User: A lysine on one of the target's helices sits between two helices of my minibinder. The target is the putative C-terminal domain of an NAD-binding phosphogluconate dehydrogenase from Pseudomonadota.

Target sequence: MLLGGVRANALARALTDWGMDAKVVSDRIGVASAIKMCRSVMIKGLEALVIESYSTARAYGVEDHVLPTLQETFPGIDWSAQGAYFFSRVAQHGQRRAEEMRESAHTVREAGFEPFMAAAIAEKQQWVADQAKAGVLAGVPKGAPWQAYADALLAAGKP

Starting binder: GNMTLDEMADFVLLMVLATIDPDDSEEEILEEIQDEVEDFRLMGITEEEMRIVYEMTIARLRARQ

Co-folded model of the target and the binder:
């Protein structure tokens, strides 16, 4: 959307440094945005899945069964540390995240797909942002484990 | 192959520049860099490598301003 002026020049320079041909760079600014939007669906999708899955597991008291199986299935990820990071970022920046995922949904729709997942991700992020605005997460310290966030969200009400 | 730390920093800078809004403060831009670098954790890079990529990205951003 706002790729004119100084921002477009900075983006063009970065693309050139990444090895793209300078004459192609001006025609490919939209490609960089599409890459970002597609990555966001996967990365922020995982974030939203973690928030929903871990909080539900916590409510049923089964996280000690769920997380070890995730660790075995996807051994390259530290699911506990990654969960703490995902909760903390949505708690701090959920409104911006939700807005970005609405833009990702727009990108998905322009490609010809109904953006069921991107829209749902945005809704989950918006909900966390609303809880943060209401003070629900005020007692959760920086660096807290994911359980502290999940417990605060569960105590406040239903997602 | 595998991306070098230099290539990761260039990729992070590219993703940040493709996303930022003209109204974003420097603090908001630094937070976006943090987010993009943390995505590489999913690829299995270490905390130390993430810190290096973060600092390299900031240096490159400032050099272009």

How do they meet?

Expert: All structures here are modeled, and every binding effect is a prediction drawn from them. That lysine, target K36, packs against binder M15 and T19 and forms salt bridges with binder E32 and E36. The binder's first helix makes mostly nonpolar contacts, while its second faces several basic residues.

User: What does L14F/A18S do to the binder?

Expert: Both old residues touch target A32, and L14 also meets target L15. The design is less likely to bind, by the model. No reliable pose emerges, so added bulk and added polarity are both suspects.

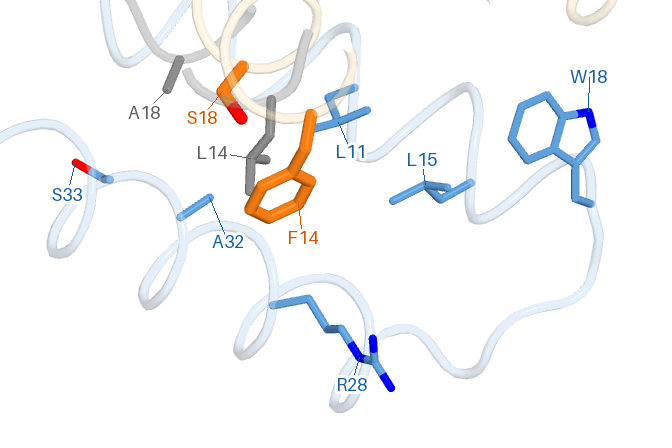
L14F/A18S near target L11, L15 and A32, with old side chains gray, new ones orange and target residues blue. Only one of the repeated predictions is pictured each time, with dashes for its possible hydrogen bonds; some don't hold up in repeat predictions, and the text doesn't count them.

User: And E7D/L14V/E36G?

Expert: Binder E7 has no stable contact, L14 touches target L15 and A32, and E36 pairs with target K36. Predicted binding drops sharply, leaving no dependable pose. Glycine removes a salt bridge and may loosen the helix.

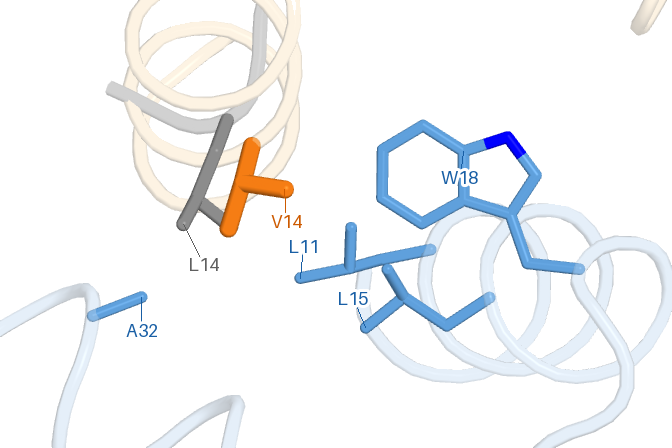
L14V near target L15 and A32.

User: What about D24Y/L42M?

Expert: Binder D24 pairs with target R96, and L42 rests on target L46, I77 and Q82. Predicted binding holds steady. Tyrosine packs on R96 and methionine adds target I43 and F86, perhaps offsetting the lost salt bridge.

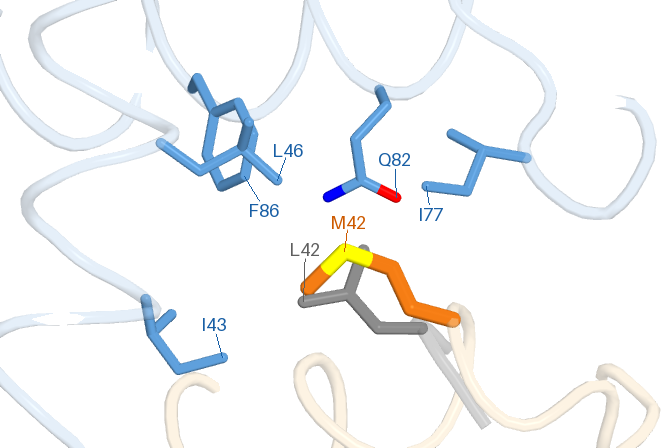
L42M among target I43, L46 and F86.

User: M15T/E36I/R64K?

Expert: Binder M15 packs on target I35 and K36, E36 pairs with K36, and R64 only grazes the target. By the model, this design is far less likely to bind. Its placement is uncertain, possibly because K36 loses two partners together.

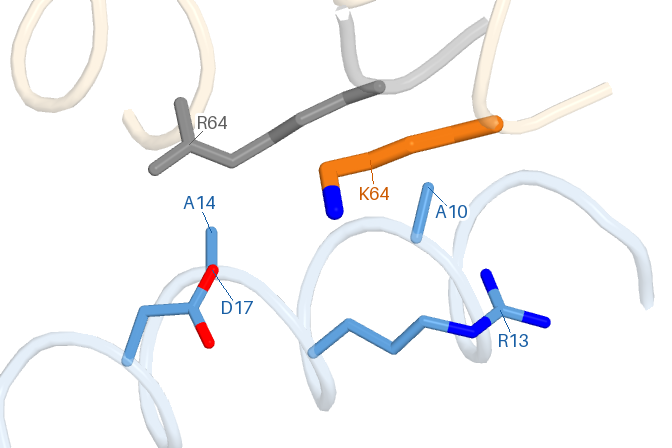
R64K near target R13, A14 and D17.

User: How does F11L/E31Q/D39Q fare?

Expert: Binder F11 lies on target I35 and R39, while E31 and D39 pair with target R89 and R39, respectively. The changes are predicted to diminish binding greatly. No clear pose remains; losing an aromatic ring and two charges may all matter.

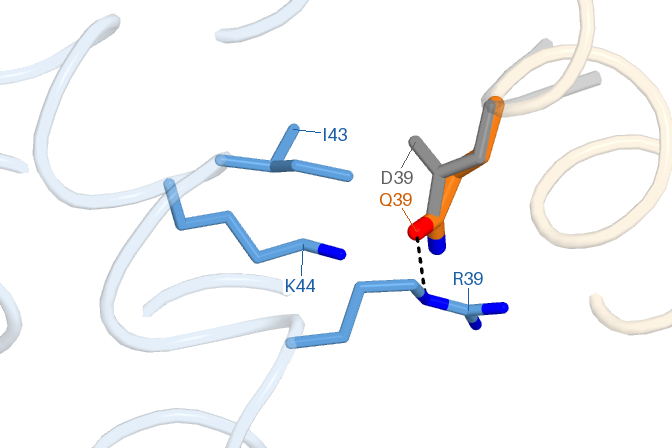
D39Q near target R39, I43 and K44.

User: D10N/E32I?

Expert: Binder D10 has no regular partner, whereas E32 bridges target K36 and R96. The model makes binding less likely. Isoleucine merely packs on R96, and the missing salt bridges probably outweigh a new contact between binder R41 and target Q82.

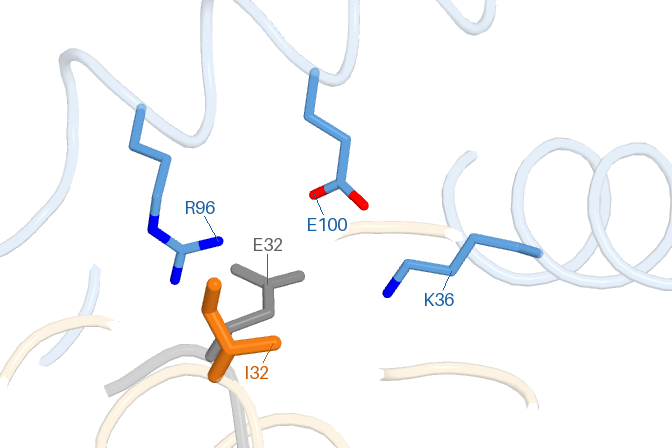
E32I near target K36, R96 and E100.

User: What happens with M15D/L17F/R64G?

Expert: Binder M15 covers target I35 and K36, L17 touches target L11, and R64 is peripheral. This is predicted to diminish binding, with no trustworthy pose. Aspartate plausibly suits the nonpolar I35 poorly, though its effect is not isolated.

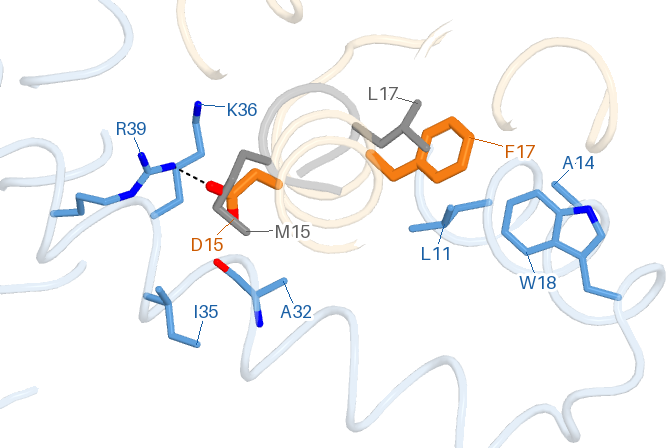
M15D/L17F near target L11, I35 and K36.

User: And L14H/E36Y/E38I?

Expert: Binder L14 meets target L15 and A32, E36 pairs with target K36, and E38 leans on target Y85. Binding becomes much less likely, by the model, and the pose is unresolved. Every replacement of E36 accompanies a large drop, suggesting its charge matters, although it never changes alone.

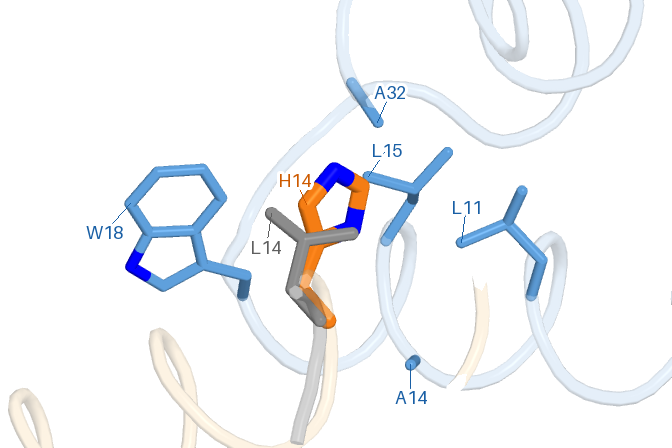
L14H near target L15 and A32, with the variant laid onto the earlier design's pose.

User: L14A/D21N?

Expert: Binder L14 packs on target L15 and A32, while D21 brushes target R7. The prediction is essentially unchanged. Alanine just grazes target L11 and asparagine still brushes R7, so the leucine seems dispensable.

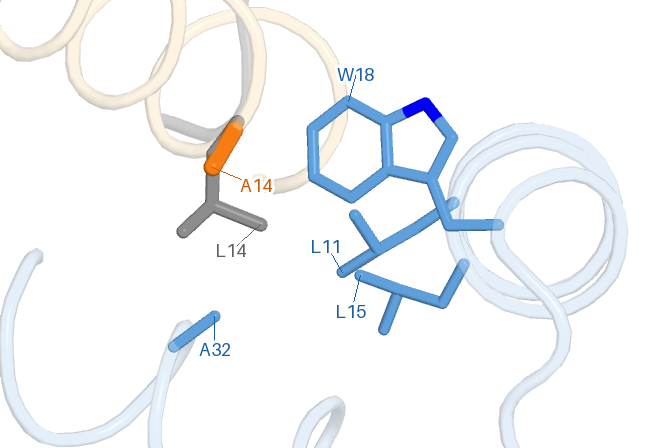
L14A near target L11, L15 and A32.

User: What about I20V/R64E?

Expert: Binder I20 makes a backbone hydrogen bond to target R7, and R64 skims target R13, A14 and D17. The design is about as likely to bind, by the model. Valine packs on R7, glutamate pairs with R13, and binder D39 switches from target R39 to K44. These exchanges apparently balance.

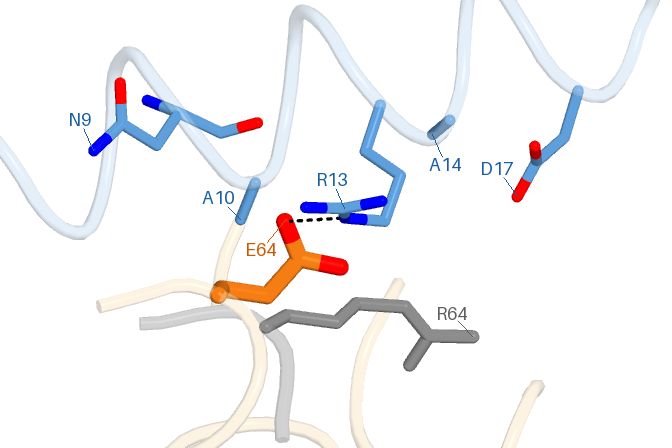
R64E near target R13 and D17.

User: E7M/F11Q/L17R?

Expert: Binder E7 lacks a steady partner, F11 covers target I35 and R39, and L17 meets target L11. Predicted binding declines, and no convincing pose appears. Polar side chains probably cover these nonpolar surfaces poorly.

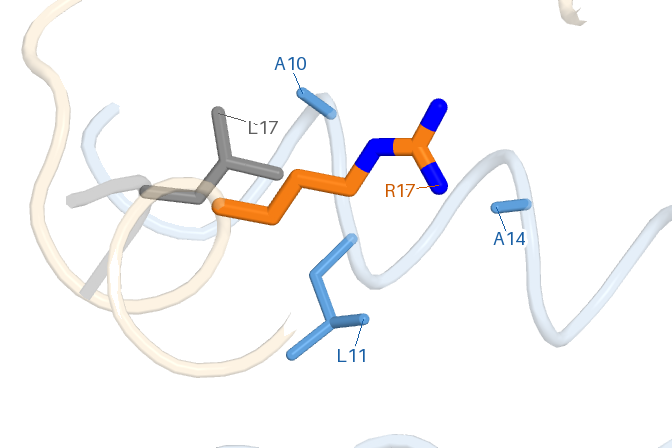
L17R near target A10, L11 and A14.

User: How about Q34D/D35Q/E38G?

Expert: Binder Q34 grazes target Y85 and R89, D35 bonds to both and to target R97, and E38 packs on Y85. The trio is predicted to boost binding and becomes the incumbent.

The pose shifts. Binder D34 now pairs with R89, Q35 packs on target H93 and hydrogen-bonds to R97, and G38 hardly reaches Y85. Binder R41 engages target Q82 and Y85, while D39 trades target R39 for K44. Relocating the acid and making room near Y85 may both help.

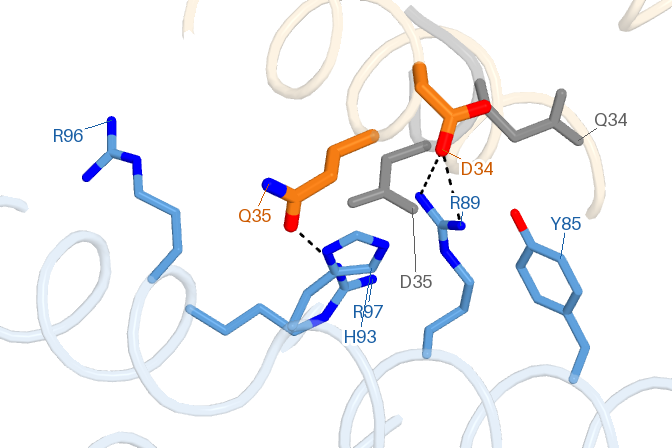
Q34D/D35Q near target Y85, R89, H93 and R97.

User: From there, M15A/S25E/L42T?

Expert: Binder M15 touches target A32, I35 and K36, S25 has no lasting contact, and L42 sits among target I43, L46, Q82 and F86. This is less likely to bind than the incumbent, by the model. In a shifted pose, alanine loses I35 and threonine keeps only I43 and F86. Both are probably too short.

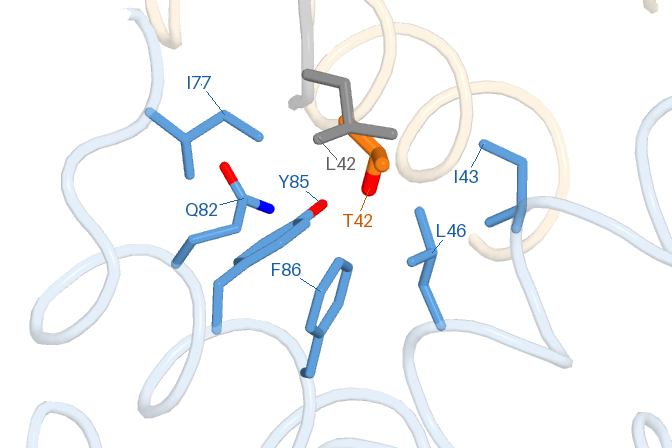
L42T near target I43, L46, Q82 and F86.

User: L61I/R64W?

Expert: Binder L61 touches target V6, and R64 skims target A10, A14 and D17. Predicted binding stays level. Isoleucine loses V6 while tryptophan settles on A14, suggesting this edge contributes little.

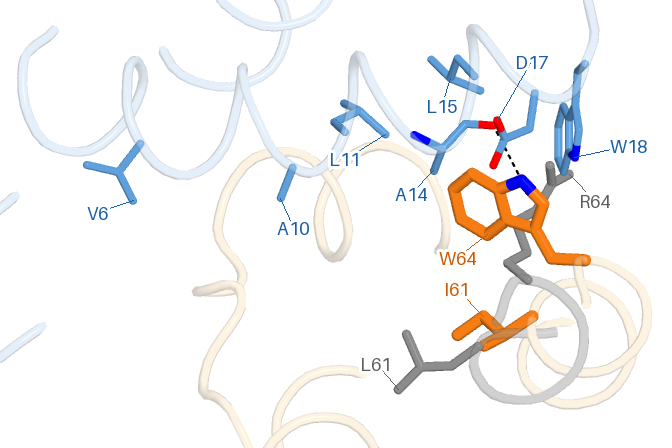
L61I/R64W near target V6 and A14.

User: D23T/I29V?

Expert: Binder D23 grazes target R7, and binder I29 packs on target L3. The model sees no real difference. Neither replacement keeps a steady contact, so both interactions look expendable.

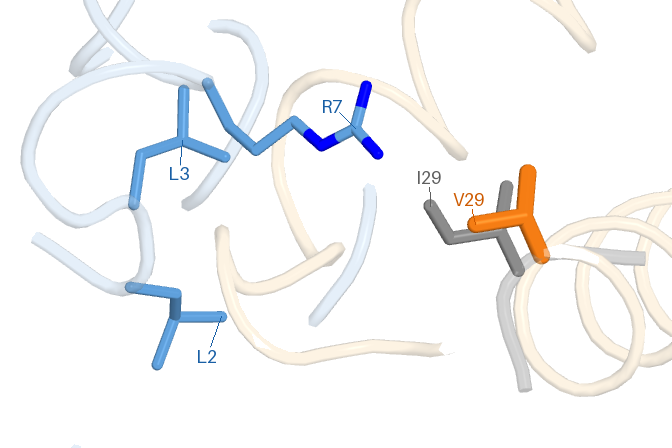
Binder I29V near target L2, L3 and R7.

User: And A18V/R64L?

Expert: Binder A18 touches target A32, and R64 remains marginal. By the model, the design is more likely to bind, making it the incumbent. Valine packs on target L11, A32 and S33, with a backbone hydrogen bond to target N9. Binder L17 gains a backbone bond with L11, and T19 a hydrogen bond to target K36. L64 has no stable contact, so better filling at position 18 is the likelier, though unproven, cause.

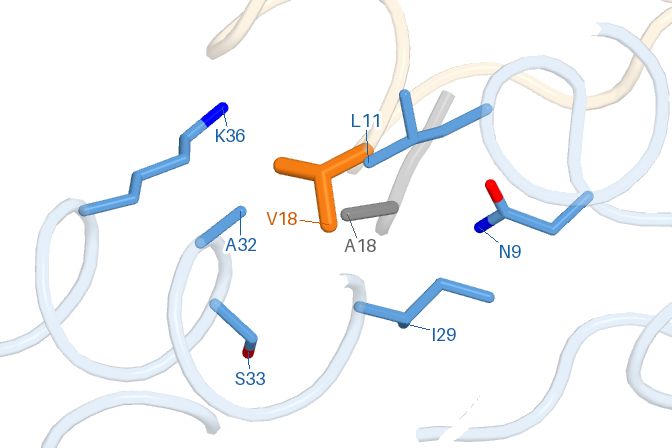
A18V near target N9, L11, A32 and S33.

User: What does E28R/L42F do?

Expert: Binder E28 has no fixed partner, and L42 packs on target I43, L46, Q82 and F86. The pair is predicted to diminish binding severely. The new arginine lies against the like charge of target R96, phenylalanine loses I43, and the shifted pose breaks first-helix contacts with target L11 and I35. Repulsion, ring bulk or both could be responsible.

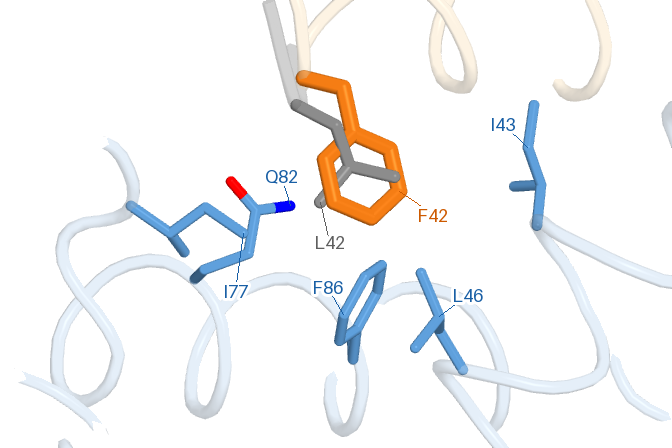
L42F near target I43, L46 and F86.

User: L14E/Y54F?

Expert: Binder L14 packs on target L11 and A32, while Y54 has no consistent contact. These changes are predicted to boost binding and give a new incumbent. Glutamate keeps A32, and F54 stays off the interface. Binder M15 gains A32, V18 reaches target I29, and L17 adds a backbone bond with target A10. The helix may seat better, but the contacts do not reveal which change is responsible.

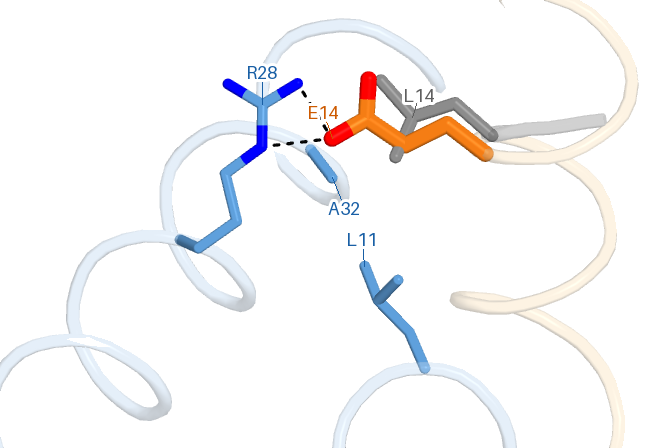
L14E near target L11, R28 and A32.

User: Which design is best overall?

Expert: This incumbent, carrying L14E/A18V/Q34D/D35Q/E38G/Y54F/R64L. By the model, it is far more likely to bind than the start, and its interface is confidently predicted.

Final binder: GNMTLDEMADFVLEMVLVTIDPDDSEEEILEEIDQEVGDFRLMGITEEEMRIVFEMTIARLRALQ

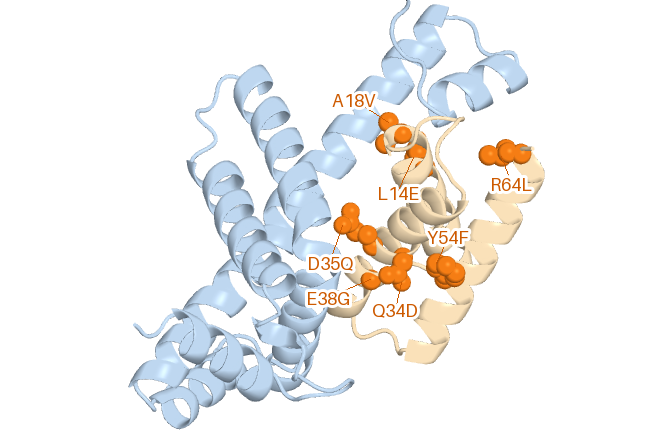
The final complex, with the target pale blue, the binder pale orange and side chains that differ from the start as orange spheres.

User: What does this target want from a binder?

Expert: The predictions favor nonpolar binder residues F11, M15, L17 and V18 over target L11, A32, I35 and their neighbors, with backbone bonds to target A10 and L11. Binder position 14 needs no large hydrophobe and accepts glutamate.

On the second helix, they favor acids at binder 32 and 36 for target K36, at 34 for target R89, and at 39 for target K44. Binder Q35 and R41 add hydrogen bonds to target E100 and Q82. Position 42 suits leucine or methionine against target I43, L46 and F86.

They disfavor removing the acids around target K36, shrinking binder F11, M15 or L42, placing a ring at 42, and putting positive charge beside target R96. Since the changes come in groups, each single-position preference remains an inference.